The target is GH24670, a protein from flies of the subfamily Drosophilinae; the sequence used here may be a single domain of it.

Target sequence: MSRYAYSDLILEAFIEFQRSMTMDEIVEYVAEMSDSSACEVRLQVDNTLTAAWLHGFVERDNDLYSLAQKVKRLPSDSNLAYR

The site is a largely helical surface, extended by short strands and loops, where hydrophobic side chains lie beside acidic and basic ones. The binder is a 126-residue nanobody, which meets the site mainly through its three variable loops, CDR1, CDR2 and CDR3.

Starting nanobody: QVQLVESGGGLVQAGGSLRLSCAASGNILRNGVAGWYRQTPGSQRELVATIWITRRFSAGNTNYVDSVKGRFTISGDNAKNTVYLQMSSLKPEDTAVYYCNLNAISFAKLSEYDYWGQGTQVTVSS

The two are predicted to dock like this:
Amino acid sequence: MSRYAYSDLILEAFIEFQRSMTMDEIVEYVAEMSDSSACEVRLQVDNTLTAAWLHGFVERDNDLYSLAQKVKRLPSDSNLAYR
Amino acid sequence: QVQLVESGGGLVQAGGSLRLSCAASGNILRNGVAGWYRQTPGSQRELVATIWITRRFSAGNTNYVDSVKGRFTISGDNAKNTVYLQMSSLKPEDTAVYYCNLNAISFAKLSEYDYWGQGTQVTVSS
């Protein structure tokens, strides 16, 4: 299984649930969708969320993760409409 | 790599309907945001509707500008790699060039990729 499959599933979790999620919730989704245990996927999920957070794709507030505002509501040209 | 081709525009009387299509060629679309924008001469391009795209195309992941709510519906067909805008109860102020947009998102590459179609003219007569 490639690294891209887990990363895609993490993004898919945010898109499907449309809310903030805990690490445990994201791990459970990825484990279920990849037919793996939570224990098997947790480290890679954590690493991917951390990288996405550092690059501005994910926001972290306490124990909750969510897609960054620039991703959720602002396709590339919508900001230009306000200027 | 990805090309977007709009179709379905044209001339229609006020109160009428049109269905715009945006077919994507190239990569298989898995995760991202597709949308329709419109522009009149002398104005900035404005957002009309967006839809989140996953392998399931859930209807609960849409957003609309207030002026089209209840009249326009965005939807997708994953098997055809196509996004639609169903436009009903059209008004002369809906006259514009309509553009399809795809913002594809990859957590593996920590990137987003922005694609635009060439646009299709919609003209609503009184």

Residues are numbered sequentially along each chain, not by an antibody scheme. All structures and binding outcomes here are computational estimates, and none has been measured. Each trial mutates the nanobody and compares it with the best design so far, called the template.

## Trial 1: V33L

V33L, in CDR1, is predicted to bind better and becomes the template. Valine grazes target Val71, whereas leucine grazes target Arg73, and the binding pose shifts. Both contacts are light, so the longer side chain may help mainly by changing how the nanobody sits.

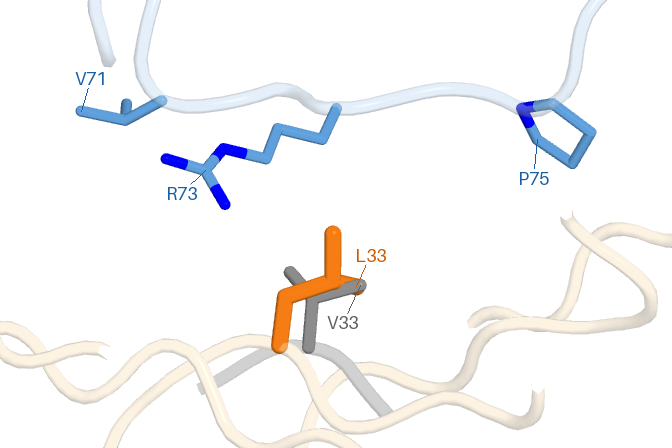
V33L near target Val71, Arg73 and Pro75, with the old side chain gray, the new one orange and target residues blue. Here and below, any dashes link polar atoms that lie close in one sampled model; only those that persist from model to model count as bonds in the text.

## Trial 2: N31P

The CDR1 mutation N31P underperforms in silico and is dropped. Asparagine rests against target Leu11, and proline adds contacts with target Tyr4 and Asp8. However, the pose shifts. Binder Arg55 gains a backbone hydrogen bond to target Glu12, but binder Arg56 loses its salt bridge there, and contacts with target Val71 and Gln18 disappear. In this template, the losses apparently outweigh the gains.

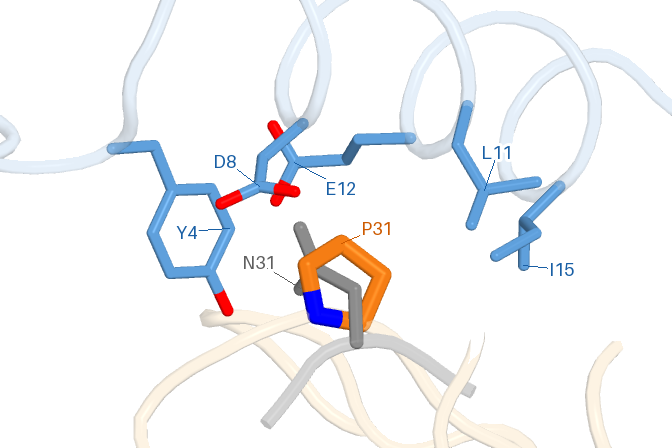
N31P with target Tyr4, Asp8, Leu11, Glu12 and Ile15.

## Trial 3: F107V and S111Y

Together, F107V and S111Y in CDR3 are computed to be highly unfavorable, and neither is kept. In the template, binder Phe107 nestles among target Ile10, Leu11, Phe14, Phe57, Val58 and their neighbors, while binder Ser111 only brushes target Phe57. The mutant cannot be placed reliably on the target. Valine may underfill the hydrophobic pocket, or tyrosine may crowd its edge; this trial cannot distinguish the two.

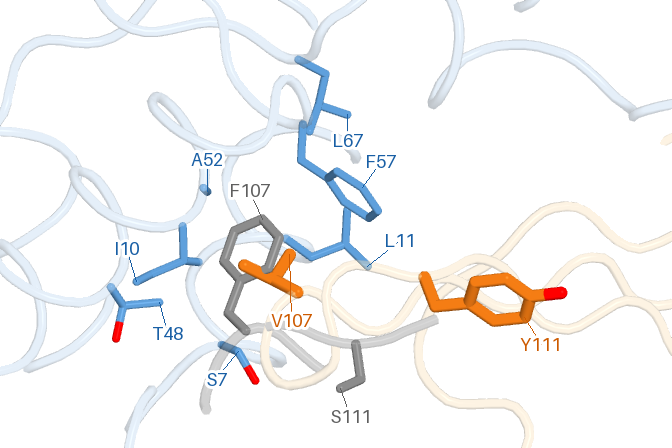
F107V and S111Y, with target residues including Ile10, Leu11 and Phe57.

## Trial 4: I53T and S106N

With I53T in CDR2 and S106N in CDR3, the nanobody is predicted to bind worse, so the template stands. Threonine gives up isoleucine's faint contact with target Ile15, and asparagine just reaches target Ser7, where serine had no stable partner. The shifted pose adds some contacts, including one with target Arg73, but loses the Glu12 salt bridge and packing at target Gln18. Either mutation could be responsible.

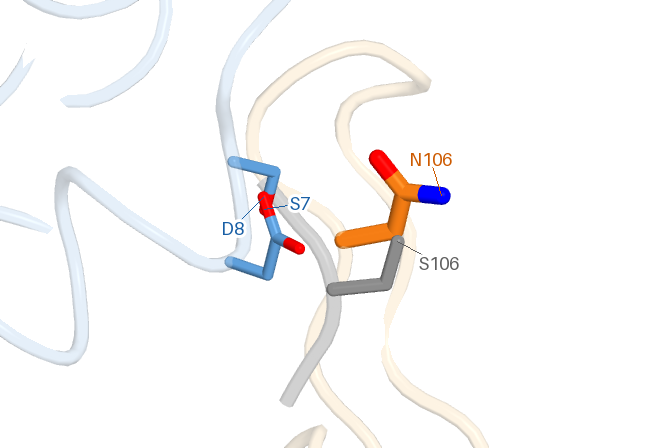
S106N beside target Ser7 and Asp8.

## Trial 5: R56V and F107M

The pairing of R56V in CDR2 with F107M underperforms by a wide margin in silico and is discarded. Valine cannot reproduce arginine's salt bridge to target Glu12. Methionine retains target Ile10, Leu11 and Phe14 but loses the rest of the pocket. A flexible chain plausibly fills this space less well than an aromatic ring, although the two effects are confounded.

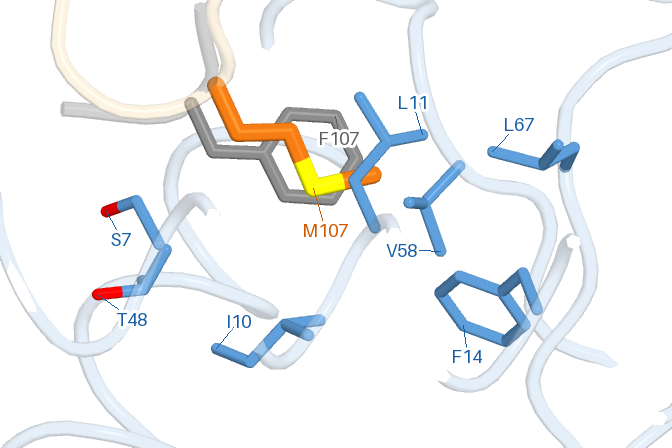
F107M among target residues including Ile10, Leu11, Phe14 and Val58.

## Trial 6: R56I

R56I leaves predicted binding about the same and is not adopted. The salt bridge gives way to glancing contacts with target Glu12 and Met33, and binder Trp116 picks up target Tyr82. The bridge thus seems dispensable, as exposed ion pairs often are. This casts suspicion on F107M in the previous trial, though valine and isoleucine need not behave alike.

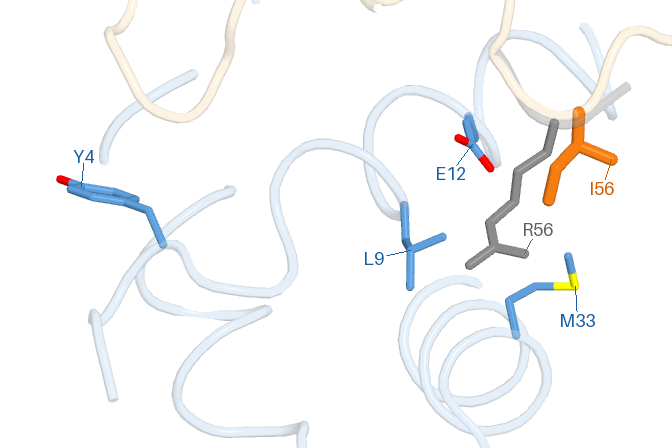
R56I with target Tyr4, Leu9, Glu12 and Met33.

## Trial 7: N103Q

Lengthening a CDR3 side chain through N103Q is computed to be roughly neutral, and the template is unchanged. Asparagine has no persistent partner, while glutamine skims target Lys70, Val71 and Arg73. Lost packing against target Leu67 and Phe57 may cancel any benefit.

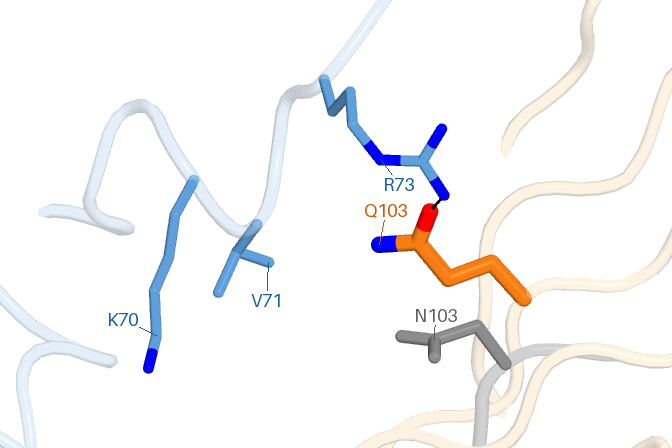
N103Q near target Lys70, Val71 and Arg73.

## Trial 8: N31G

N31G is predicted to bind far worse and is rejected. Glycine keeps only a trace of asparagine's contact with target Leu11. The pose moves, adding a contact with target Tyr4 but loosening the hold on target Val71, Phe57 and Thr48. With no side chain and a more flexible backbone, glycine may leave CDR1 less able to steady the interface.

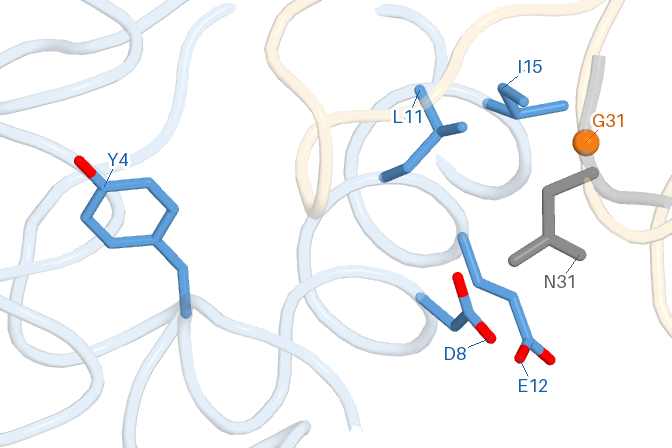
N31G with target Tyr4, Asp8, Leu11, Glu12 and Ile15.

## Trial 9: L33Y

In silico, L33Y underperforms the template, so leucine stays. Where leucine lightly meets target Arg73, tyrosine hydrogen-bonds to that residue's backbone and leans on target Pro75. These richer contacts do not explain the result. The pose shifts, perhaps because the ring is too bulky for a position that suits a medium-sized side chain.

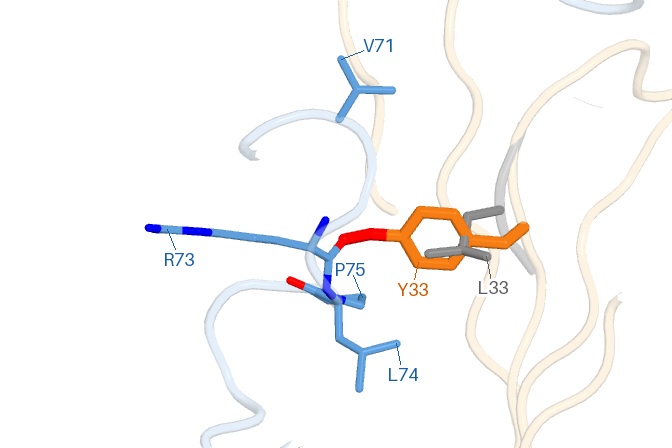
L33Y beside target Val71, Arg73, Leu74 and Pro75.

## Trial 10: W52L

W52L, in CDR2, is computed to be strongly unfavorable and is set aside. Tryptophan spans target Ile15, Leu67, Val71 and Lys72, whereas leucine scarcely reaches Ile15. The altered pose gains a salt bridge to target Asp8 and a contact with target Met33, but loses one with target Gln18. Hydrophobicity alone appears insufficient: this patch seems to need the breadth of the indole ring.

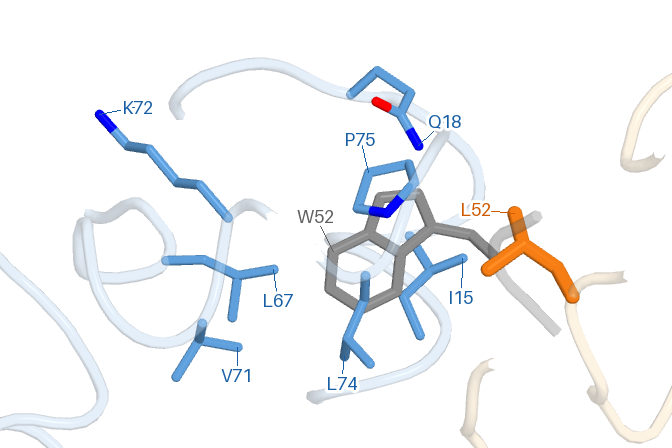
W52L with target residues including Ile15, Leu67, Val71 and Lys72.

## Trial 11: A104Q

The CDR3 mutation A104Q outperforms the template in silico and is carried forward. Neither alanine nor glutamine makes lasting contact with the target. Nearby, binder Asn103 settles against target Arg73, while binder Phe107 releases target Leu67. The benefit is presumably indirect, perhaps through the shape of the loop.

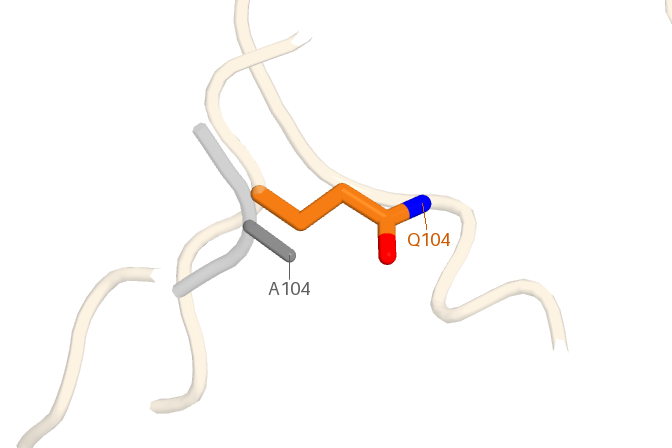
A104Q, with no target residue close enough to be drawn.

## Trial 12: S111Y

On its own, S111Y is predicted to bind much worse and is not retained. Tyrosine, like serine, only brushes target Phe57. CDR3 gains contacts with target Ser7, but binder Ile105, Phe107 and Leu110 lose target Phe57, Thr48 and Ala52, respectively. The large ring probably disturbs the loop's fit, so trial 3 cannot be blamed on F107V alone.

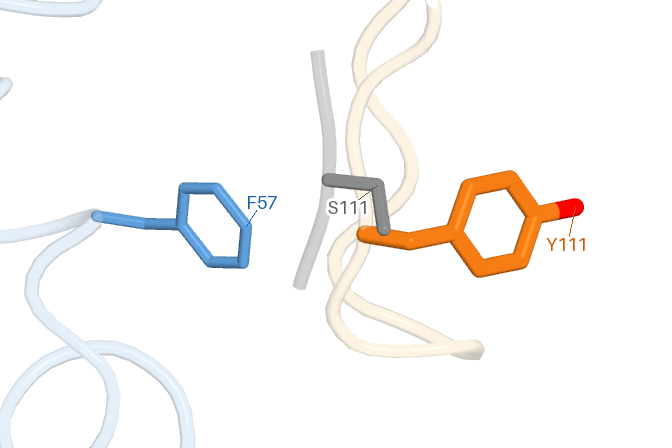
S111Y next to target Phe57.

## Trial 13: F107V and K109R

Combining F107V with K109R in CDR3 is computed to be very unfavorable, and the template remains. Before mutation, phenylalanine occupies its pocket and lysine grazes target Tyr4; afterward, no dependable binding arrangement emerges. Because K109R preserves charge at a marginal contact, the lost ring is the likelier cause, though it is not isolated.

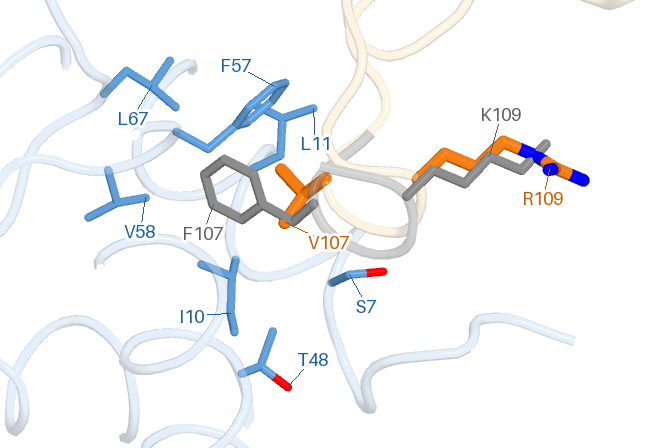
F107V and K109R, with target residues including Ile10, Leu11, Phe57 and Val58.

## Trial 14: A59N

Predicted binding is essentially unchanged by A59N, which is left out. Neither side chain at this CDR2 position engages the target consistently, so the added amide seems to have nothing to offer the interface.

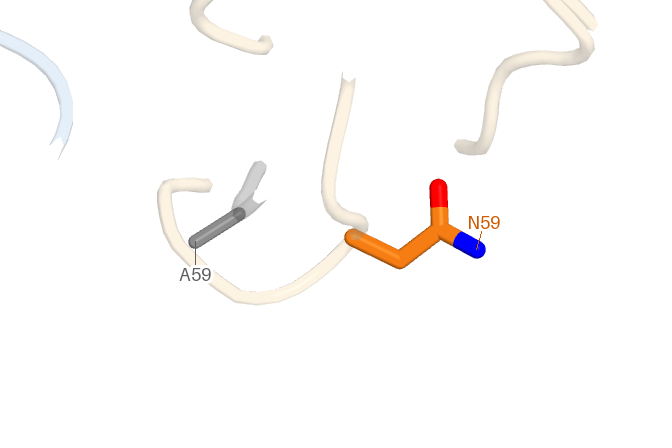
A59N, with the old binder laid onto the new pose and no target residue near enough to be drawn.

## Trial 15: N31P and S111A

The variant carrying N31P and S111A is predicted to bind better and becomes the template. Proline trades asparagine's hydrogen bond to the backbone of target Asp8 for packing against target Tyr4 and Asp8, while keeping Leu11. Alanine, like serine, skims target Phe57. Binder Arg30 gains a salt bridge to target Asp8, and binder Arg55 engages target Tyr4. Binder Arg56 loses its bridge, and CDR3 loses contacts with target Tyr4 and Ala52.

Proline makes the same contacts as in trial 2, with the opposite outcome. The difference could come from S111A, from the inherited Gln104, or from their interplay with proline.

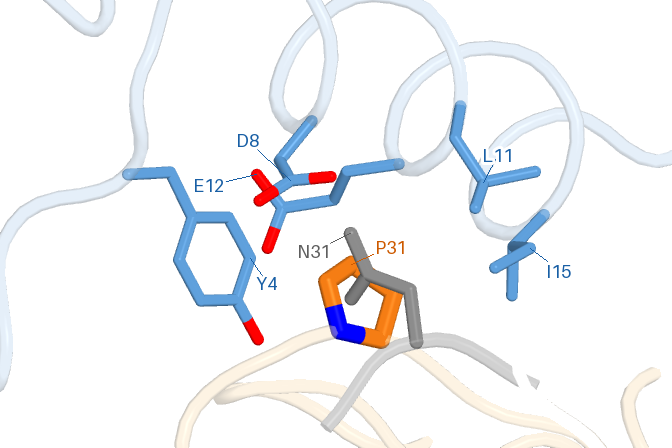
N31P against target Tyr4, Asp8 and Leu11, with Glu12 and Ile15 also shown.

## Trial 16: N101W

N101W, in CDR3, underperforms in silico and is dropped. Asparagine lightly meets target Arg73, whereas tryptophan lies against target Pro75. Meanwhile, binder Leu33 and Trp52 lose target Arg73 and Leu67, and binder Asn61 loses its hydrogen bond to target Gln18. As with L33Y, an aromatic ring reaches Pro75 without net benefit, possibly by displacing its neighbors.

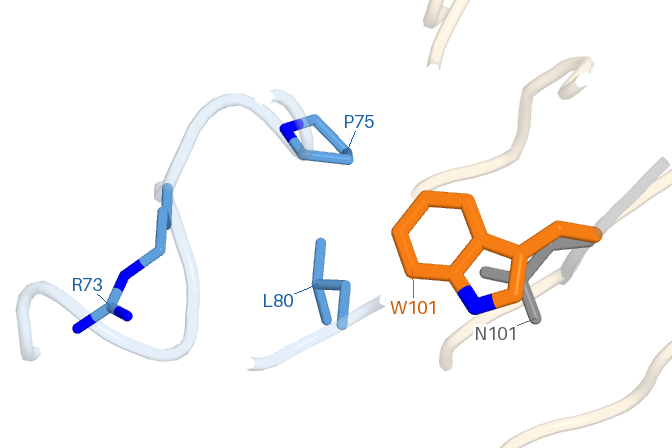
N101W near target Arg73, Pro75 and Leu80.

## Trial 17: A108E and L110G

A108E and L110G, both in CDR3, are together computed to be unfavorable and are not kept. Glutamate presses against target Ser7 and Thr48, where alanine only grazed Ser7. Glycine gives up leucine's packing against target Ala51 and His55, along with a backbone hydrogen bond to His55. Other contacts rearrange, and binder Arg55 releases target Tyr4. Lost hydrophobic cover is a plausible cause, but the new charge may also contribute.

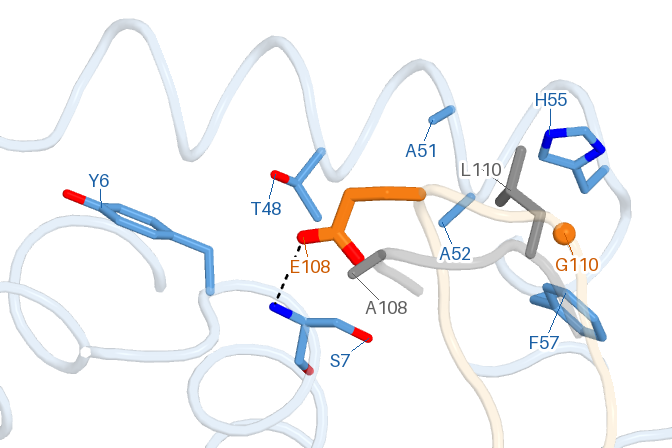
L110G and A108E, with target residues including Ser7, Thr48, Ala51 and His55.

## The design as a whole

The best design is the template from trial 15, carrying N31P, V33L, A104Q and S111A. It is predicted to bind far better than the starting nanobody, and its interface is modelled with confidence.

Final sequence: QVQLVESGGGLVQAGGSLRLSCAASGNILRPGLAGWYRQTPGSQRELVATIWITRRFSAGNTNYVDSVKGRFTISGDNAKNTVYLQMSSLKPEDTAVYYCNLNQISFAKLAEYDYWGQGTQVTVSS

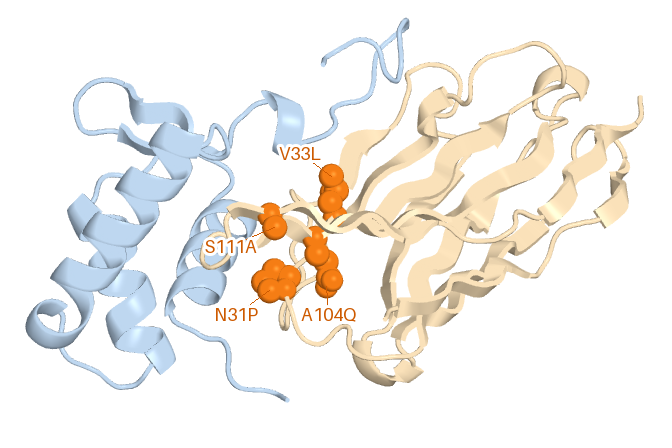
The final complex, with the target pale blue, the binder pale orange and side chains that differ from the start as orange spheres.

## What the target wants

The predictions favor an interface built around large aromatic side chains. Binder Trp52 covers target Ile15, Leu67 and Val71, where leucine is a poor substitute. Binder Phe107 fills the pocket around target Ile10, Leu11, Phe14 and Phe57; every variant replacing it fares much worse, although each carries a second mutation. Hydrophobic Ile105 and Leu110 flank it.

Around this core, the predictions favor leucine at binder position 33, glutamine at 104 and a small residue at 111. Proline at 31 is favored only in the company of Gln104 and Ala111. Binder Arg30, Arg55 and Glu112 complement target Asp8, Glu12 and Arg73 in the final model, but their worth is untested, and the salt bridge from position 56 appears expendable.

The computed outcomes argue against shrinking the aromatic anchors, placing glycine at 31, or adding bulky rings at 33, 101 or 111. A new contact seems worthwhile only when the rest of the interface keeps its fit.